# Editing a minibinder against a phage integrase

Our target is a partial phage integrase from Parasynechococcus marenigrum: MRKSGVVRMPQTSLNDSQVRALQAGPKRSTHALGNSLLLVVEPALKGGSKRFVGRYRFPPGRSGKQKEYSLGVYGRGHGQLTLKEARDTWTKIRAWGLDSGEDLHVYKQSVLPA

Our starting binder has 69 residues: SYEEQNRLEMALMYLIDYLADKGLTRSEIESIINSIIDIYEAAGDFSDEEIAIIRQNSQEDINGLPPDD

Computed backbone of the complex, before any changes:
């Protein structure tokens, strides 16, 4: 546990070392990373992968419904995301959604690099 | 504990979504969520730092809701 009361920073309890150390159990587990970003750990019997999922609402306004945006798998390999990359990417995606007014799945199909 | 803090954060996140789906305004949801956090704070279940984190993360989720009117 950390943090003074003088200046508050957006802080979840997890840093990269803690994400790396999370153990898959018999059931899927979900961990809040702040900013509506989640880390999902699949059950050990299913391989125990760690995935980043962003939660958001669409369309804007009172008719909106909660939706999920899959950012990708935690790791340092090709096509994988570190914790920092996931947080930075999610921030960018959310900003794009606000600016464009589009559903975030359009970002994945139209803007995200390959 | 981390597990207890995470469990409450997740529960509040889901509750915010549920209340929004039921048509409550951002201000109504904000009031409800902060009242719940106030109850946990008064009960002493979490440290002041843990409460600050829970409150800030919940506010970030609430800020994703449409403004009133």
């Amino acid at each position: 546990m950390r943090k003074s009361g003088v200046v508050r920073m957006p802080q979840t309890s997890l840093n990269d070392s803690q994400v790396r150390a999370l153990q898959a159990g018999p059931k899927r587990s979900t961990h809040a990373l702040g900013n509506s970003l989640l880390l999902v750990v699949e059950p050990a019997l299913k391989g125990g992968s760690k995935r980043f999922v962003g939660r958001y609402r669409f369309p804007p306004g009172r008719s909106g419904k909660q939706k999920e945006y899959s950012l990708g798998v935690y790791g340092r390999g090709h096509g994988q995301l570190t914790l920092k990359e996931a947080r930075d990417t999610w921030t960018k995606i959310r900003a794009w959604g606000l600016d464009s007014g589009e559903d975030l799945h359009v970002y994945k199909q139209s803007v995200l690099p390959a | 504990s981390y597990e207890e803090q995470n469990r409450l954060e997740m529960a509040l996140m889901y509750l915010i979504d549920y209340l929004a789906d039921k048509g409550l305004t951002r201000s109504e949801i904000e009031s409800i969520i902060n009242s719940i956090i106030d109850i946990y704070e008064a009960a002493g279940d979490f440290s002041d730092e843990e409460i600050a984190i829970i409150r800030q993360n919940s506010q970030e989720d609430i800020n994703g809701l449409p403004p009133d009117d």

The site includes target strands carrying Thr30, Ala32, Leu38, Arg55 and Arg57, and loops carrying Gln11, Asn35 and Arg62. The binder faces it with helices 1 and 3 and its own loops.

Every structure and binding effect here is computed by a prediction model, not measured. We compare each mutant with the parent sequence, the best design so far, and carry forward only improvements.

## p.Pro66Ala

The p.Pro66Ala mutant is predicted to bind more tightly than the parent sequence. In a loop near the binder's end, alanine rests against target Gly61 and Arg62, just as proline does. The contacts don't explain the gain, though a freer backbone might. We carry this edit forward.

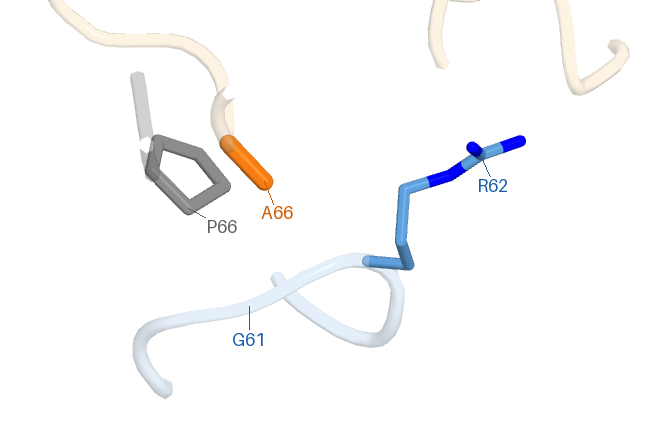
Here is p.Pro66Ala, old side chain gray and new one orange, with target Gly61 and Arg62 in blue. Throughout, dashed lines are the polar contacts of just the one model drawn; the discussion ignores those that don't recur across predictions.

## p.Glu60Asp

For p.Glu60Asp, we compute much weaker binding. From helix 3, glutamate hydrogen-bonds to the backbone of target Asn35. Aspartate still touches that residue but loses the bond. It has the same charge and is one carbon shorter, so reach may be part of the problem.

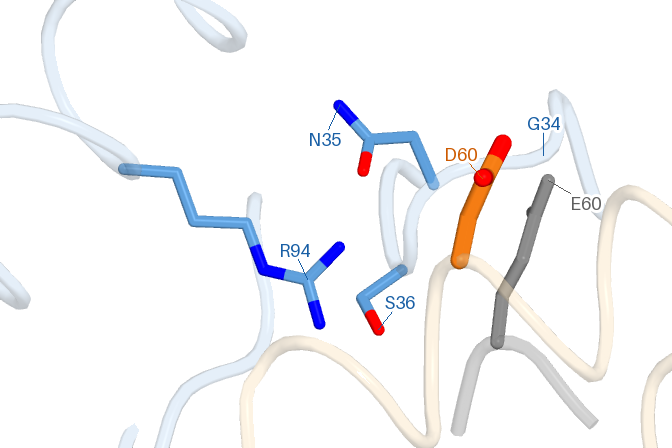
This shows p.Glu60Asp with target Gly34, Asn35, Ser36 and Arg94.

## p.Ile53Ala

The model gives p.Ile53Ala essentially unaltered binding. Both side chains lie against target Thr12 from helix 3, which suggests that isoleucine's extra bulk adds little. With no gain, we keep isoleucine.

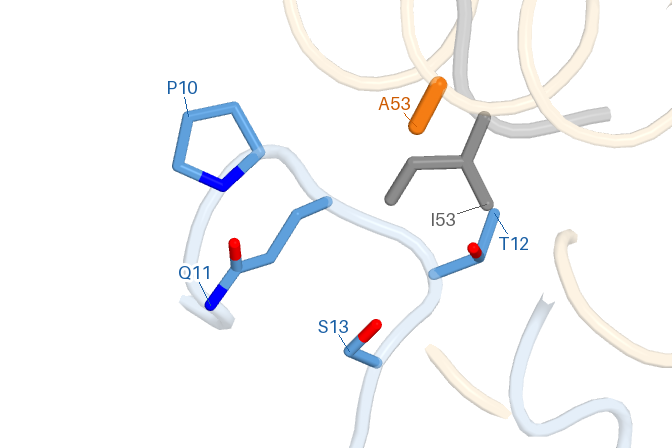
This shows p.Ile53Ala beside target Pro10, Gln11 and Thr12.

## p.Arg7Glu

With p.Arg7Glu, the binder is expected to hold the target far less tightly. Neither residue at this helix 1 position makes a lasting target contact, so contacts offer no explanation. Reversing the charge might disturb the binder's own helix.

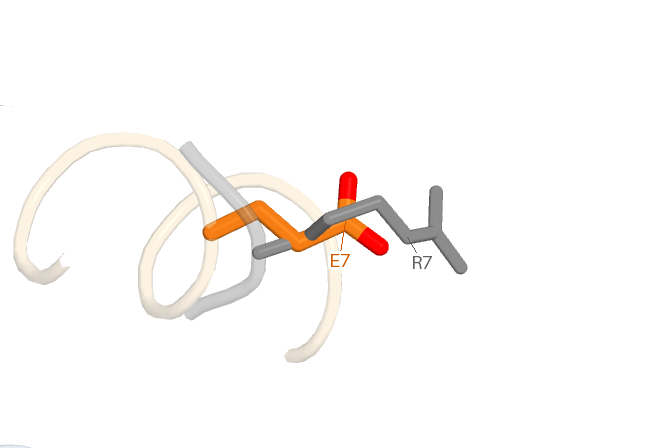
This shows p.Arg7Glu, with no target residue near enough to draw.

## p.Asn6Leu

Computed binding for p.Asn6Leu is much weaker. Asparagine, on helix 1, hydrogen-bonds to the backbone of target Thr30 and Ala32. Leucine is similar in size, but its side chain cannot make such bonds, and the model can no longer place the binder reliably. That polar amide probably anchors the helix.

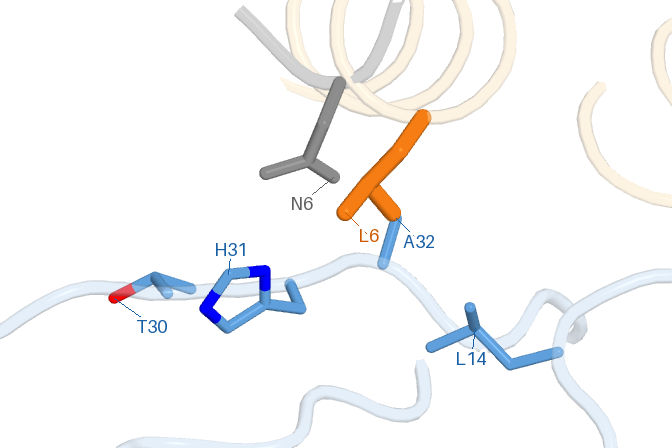
This shows p.Asn6Leu with target Thr30, His31 and Ala32.

## p.Gly64Glu

The model predicts impaired binding for p.Gly64Glu. Glycine, on helix 3, only grazes target Arg57. Glutamate meets target Ser36 and forms a salt bridge with Arg94, while binder Leu65 and Pro67 gain packing.

But look at the price: binder Asp17 and Asp21 lose their salt bridges to target Arg57, and binder Asp61 loses its hydrogen bond to Ser36. The rearrangement seems to cost more than it brings.

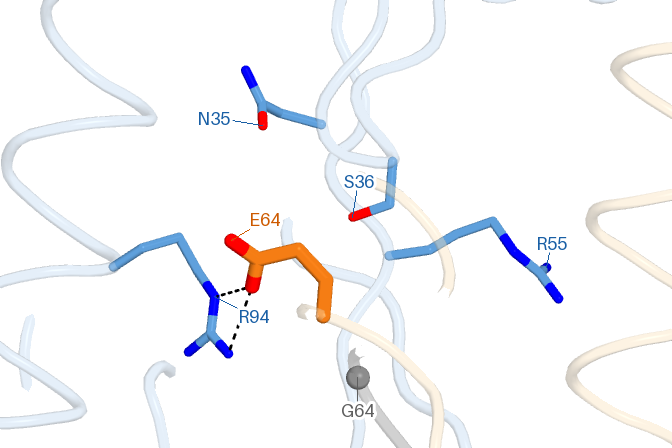
This shows p.Gly64Glu with target Ser36, Arg55 and Arg94.

## p.Met10Tyr

The p.Met10Tyr mutant is predicted to bind far less tightly than the parent sequence. Methionine, on helix 1, nestles against target Thr30, Ala32 and Leu38. With tyrosine, no trustworthy binding arrangement emerges. This largely nonpolar patch likely suits a flexible chain better than a broad, rigid ring.

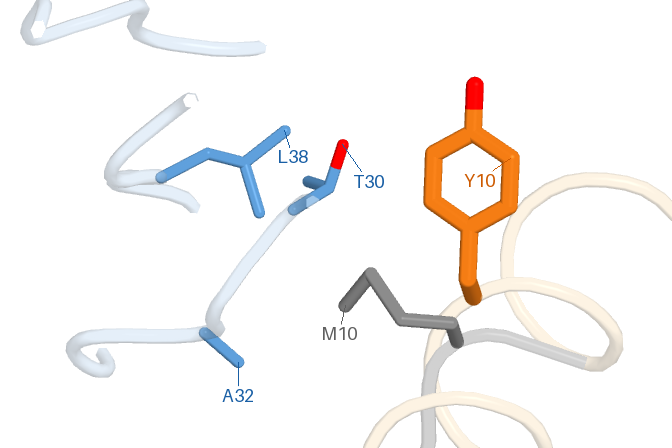
This shows p.Met10Tyr against target Thr30, Ala32 and Leu38.

## p.Leu65Phe

For p.Leu65Phe, we compute much weaker binding. This loop leucine leans on target Arg57. Phenylalanine extends the packing to Arg55 and Tyr56, and its backbone hydrogen-bonds to Arg57. Next door, however, binder Ala66 lets go of target Gly61 and Arg62. Fitting the ring may pull the loop out of place.

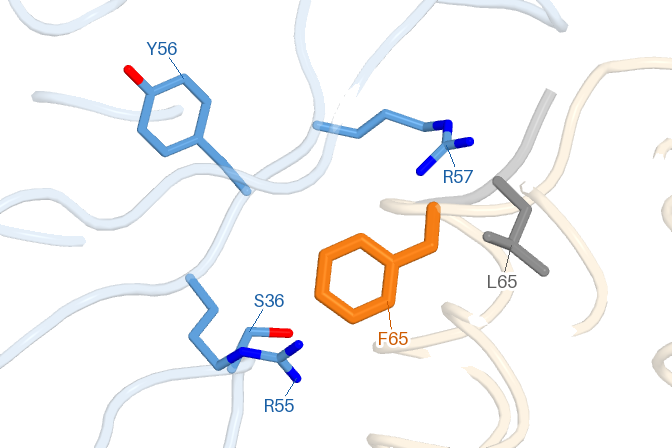
This shows p.Leu65Phe with target Arg55, Tyr56 and Arg57.

## p.Gly64Ala

The model gives p.Gly64Ala severely impaired binding. In place of glycine's light touch on target Arg57, alanine makes a backbone hydrogen bond to Arg94, while binder Gly23 loses its bond to target Arg62. Alanine fares worse than the larger glutamate, so size alone is no explanation. Glycine's backbone freedom may be what matters.

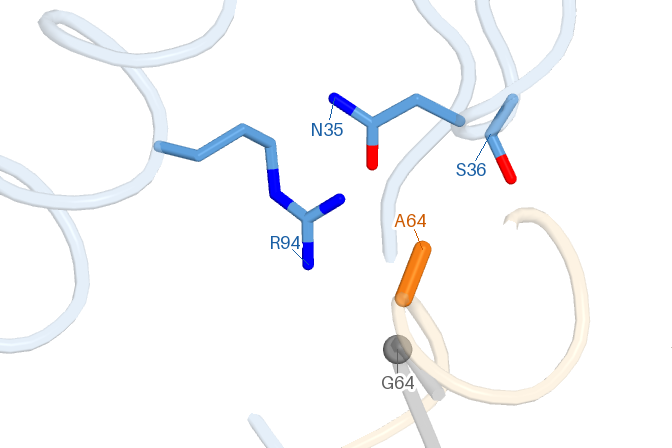
For p.Gly64Ala, the old binder is laid onto the new pose near target Asn35, Ser36 and Arg94.

## p.Glu60Gln

With p.Glu60Gln, the binder is expected to hold the target far less tightly. Glutamine preserves both the packing and the hydrogen bond at target Asn35, yet the binder shifts. Its Ala20 and Asn57 pick up target Arg57 and Gly34 respectively, while its Ala66 leaves Gly61 and Arg62. Recalling aspartate, we can infer that both length and negative charge matter here.

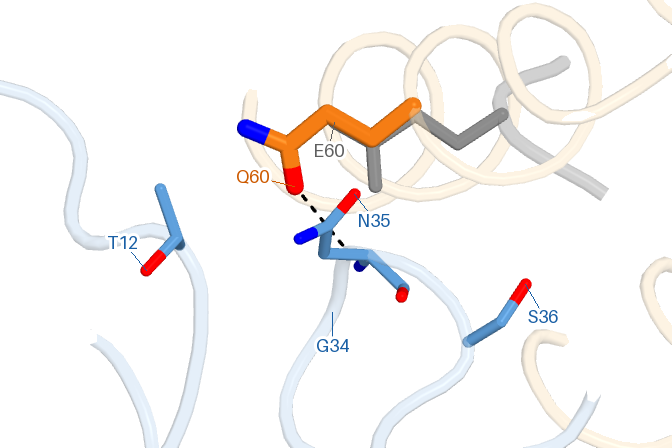
This shows p.Glu60Gln with target Gly34, Asn35 and Ser36.

## p.Thr25Glu

Computed binding for p.Thr25Glu is weaker. This loop threonine just brushes target Arg62. Glutamate could in principle pair with an arginine, but it finds no stable partner on the target. So small a contact change leaves the decline largely unexplained.

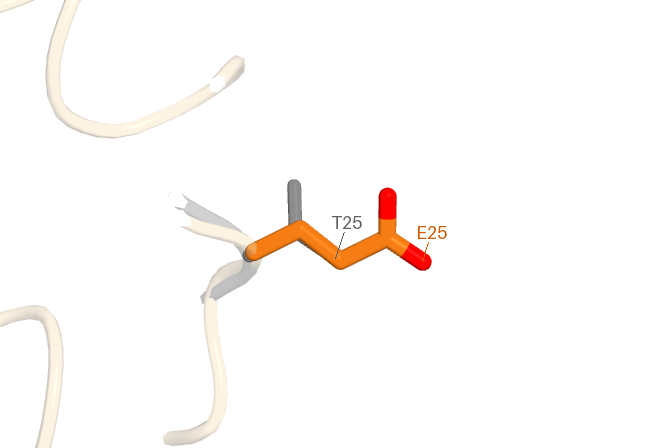
For p.Thr25Glu, the old binder is laid onto the new pose, with no target residue close enough to draw.

## p.Gly23Glu

The model predicts severely impaired binding for p.Gly23Glu. The backbone of this loop glycine hydrogen-bonds to target Arg62; glutamate merely packs there. Binder Ala66 also loses Arg62, although binder Ala20 and Asn57 gain target Arg57 and Gly34. Perhaps the loop needs a shape that glycine adopts most easily.

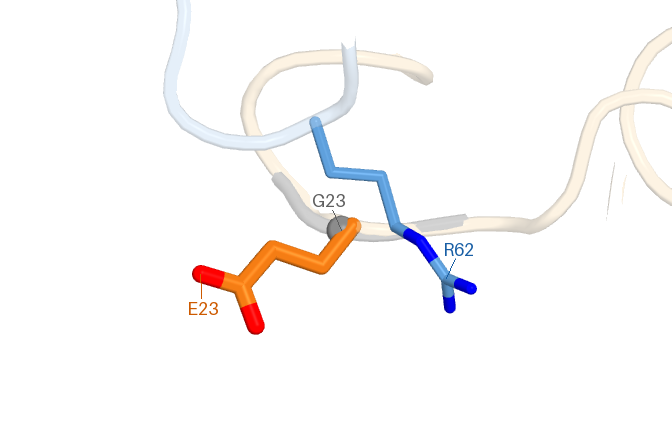
For p.Gly23Glu, the old binder is laid onto the new pose beside target Arg62.

## p.Asp17Ser

The p.Asp17Ser mutant is predicted to bind far less tightly than the parent sequence. Aspartate, on helix 1, forms a salt bridge with target Arg57 and touches Gln66. With short, neutral serine, the binder's placement becomes uncertain, suggesting that the charge pair helps seat the helix.

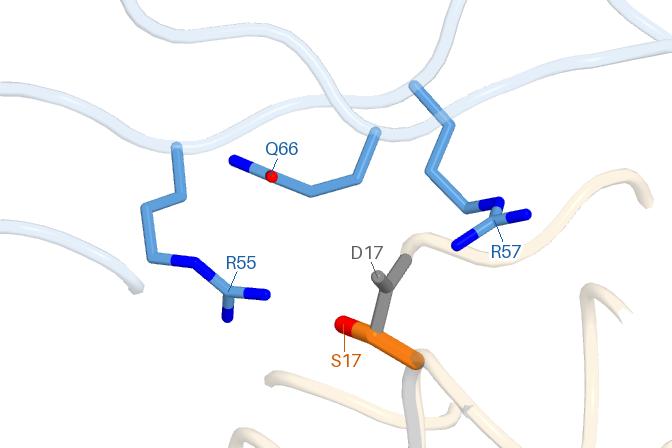
The p.Asp17Ser mutant is laid onto the earlier pose, beside target Arg55, Arg57 and Gln66.

## p.Met13Asp

For p.Met13Asp, we compute much weaker binding. Methionine reaches from helix 1 to lie against target Leu38 and Arg55. With aspartate, the model settles on no convincing complex. Even with an arginine nearby, a short charged group is probably a poor substitute for nonpolar packing.

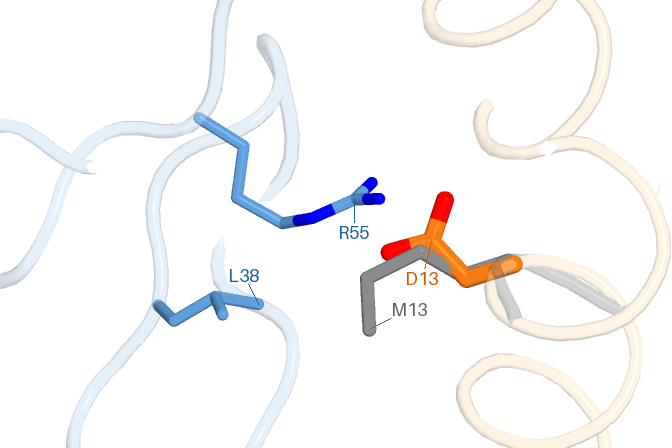
The p.Met13Asp mutant is laid onto the earlier pose, beside target Leu38 and Arg55.

## p.Gly23Leu

The model gives p.Gly23Leu severely impaired binding. Leucine only skims target Arg62, and the backbone hydrogen bond disappears. Binder Ala66 loses target Gly61 and Arg62, while binder Asn57 gains Gly34. A charged and a greasy replacement both give up the same bond, which again points to backbone shape.

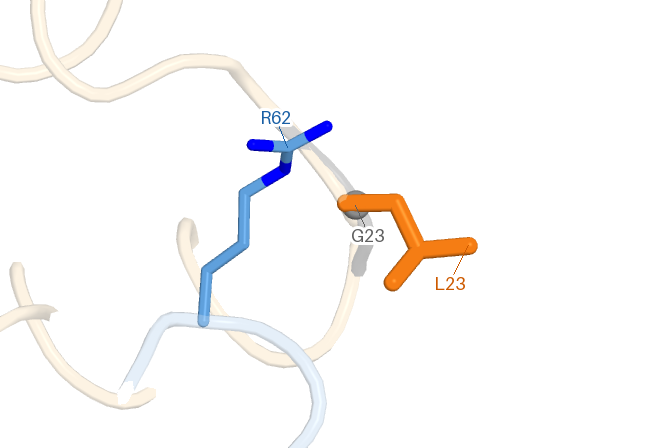
For p.Gly23Leu, the old binder is laid onto the new pose next to target Arg62.

## p.Glu9Met

With p.Glu9Met, the binder is expected to hold the target far more tightly. Glutamate, on helix 1, sits against target Ala32, whereas methionine hardly reaches it, so added contact cannot be the reason. Removing a charge beside a nonpolar residue may help, as may steadying the helix. This mutant becomes the parent sequence.

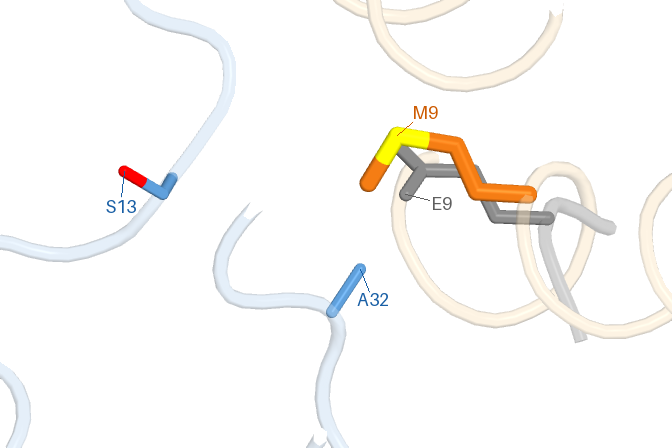
This shows p.Glu9Met near target Ser13 and Ala32.

## p.Gln56Ile

Computed binding for p.Gln56Ile is weaker. Glutamine, on helix 3, rests on target Thr12. Isoleucine makes only glancing contact with Gln11, and binder Ile53 loses target Pro10. A shorter, branched side chain may fit this polar loop less well, so we keep glutamine.

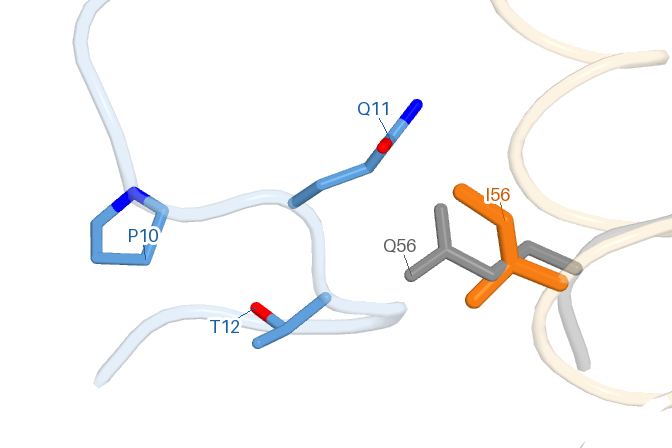
This shows p.Gln56Ile with target Pro10, Gln11 and Thr12.

## The resulting design and what the target asks for

The best design carries p.Pro66Ala and p.Glu9Met: SYEEQNRLMMALMYLIDYLADKGLTRSEIESIINSIIDIYEAAGDFSDEEIAIIRQNSQEDINGLAPDD

It is predicted to bind much better than the starting binder, and its interface is modelled with confidence.

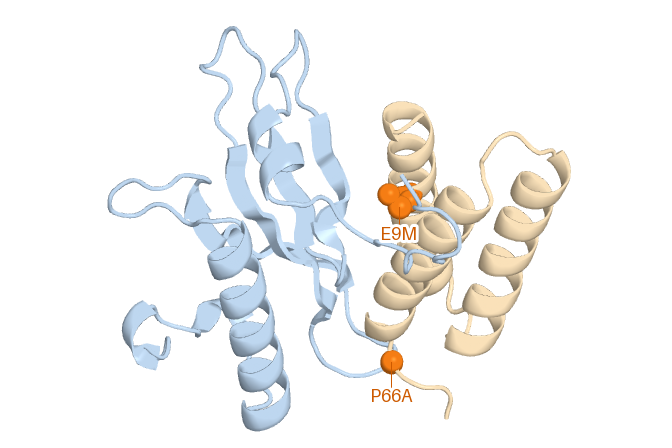
The final complex has the target in pale blue, the binder in pale orange and the changed side chains as orange spheres.

So what do the predictions favor? On binder helix 1, they favor the amide of Asn6 against the target backbone at Thr30 and Ala32, flexible nonpolar Met10 and Met13 around target Leu38, and acidic Asp17 facing target Arg57. They also prefer methionine to glutamate at position 9, and arginine to glutamate at 7. Binder Tyr2, Asp21 and Asp61 make polar contacts too, but remain untested.

On helix 3, they favor a long acidic side chain at 60, reaching target Asn35, and glutamine over isoleucine at 56, while position 53 tolerates alanine. Around target Arg57 and Arg62, they favor binder glycines at 23 and 64, threonine at 25, leucine at 65 and alanine at 66.

They argue against aromatic rings at 10 or 65, a charge at 13, and acids added simply because an arginine is close. Above all, a new contact is no guarantee of better predicted binding, so check what the rest of the interface gives up to make it.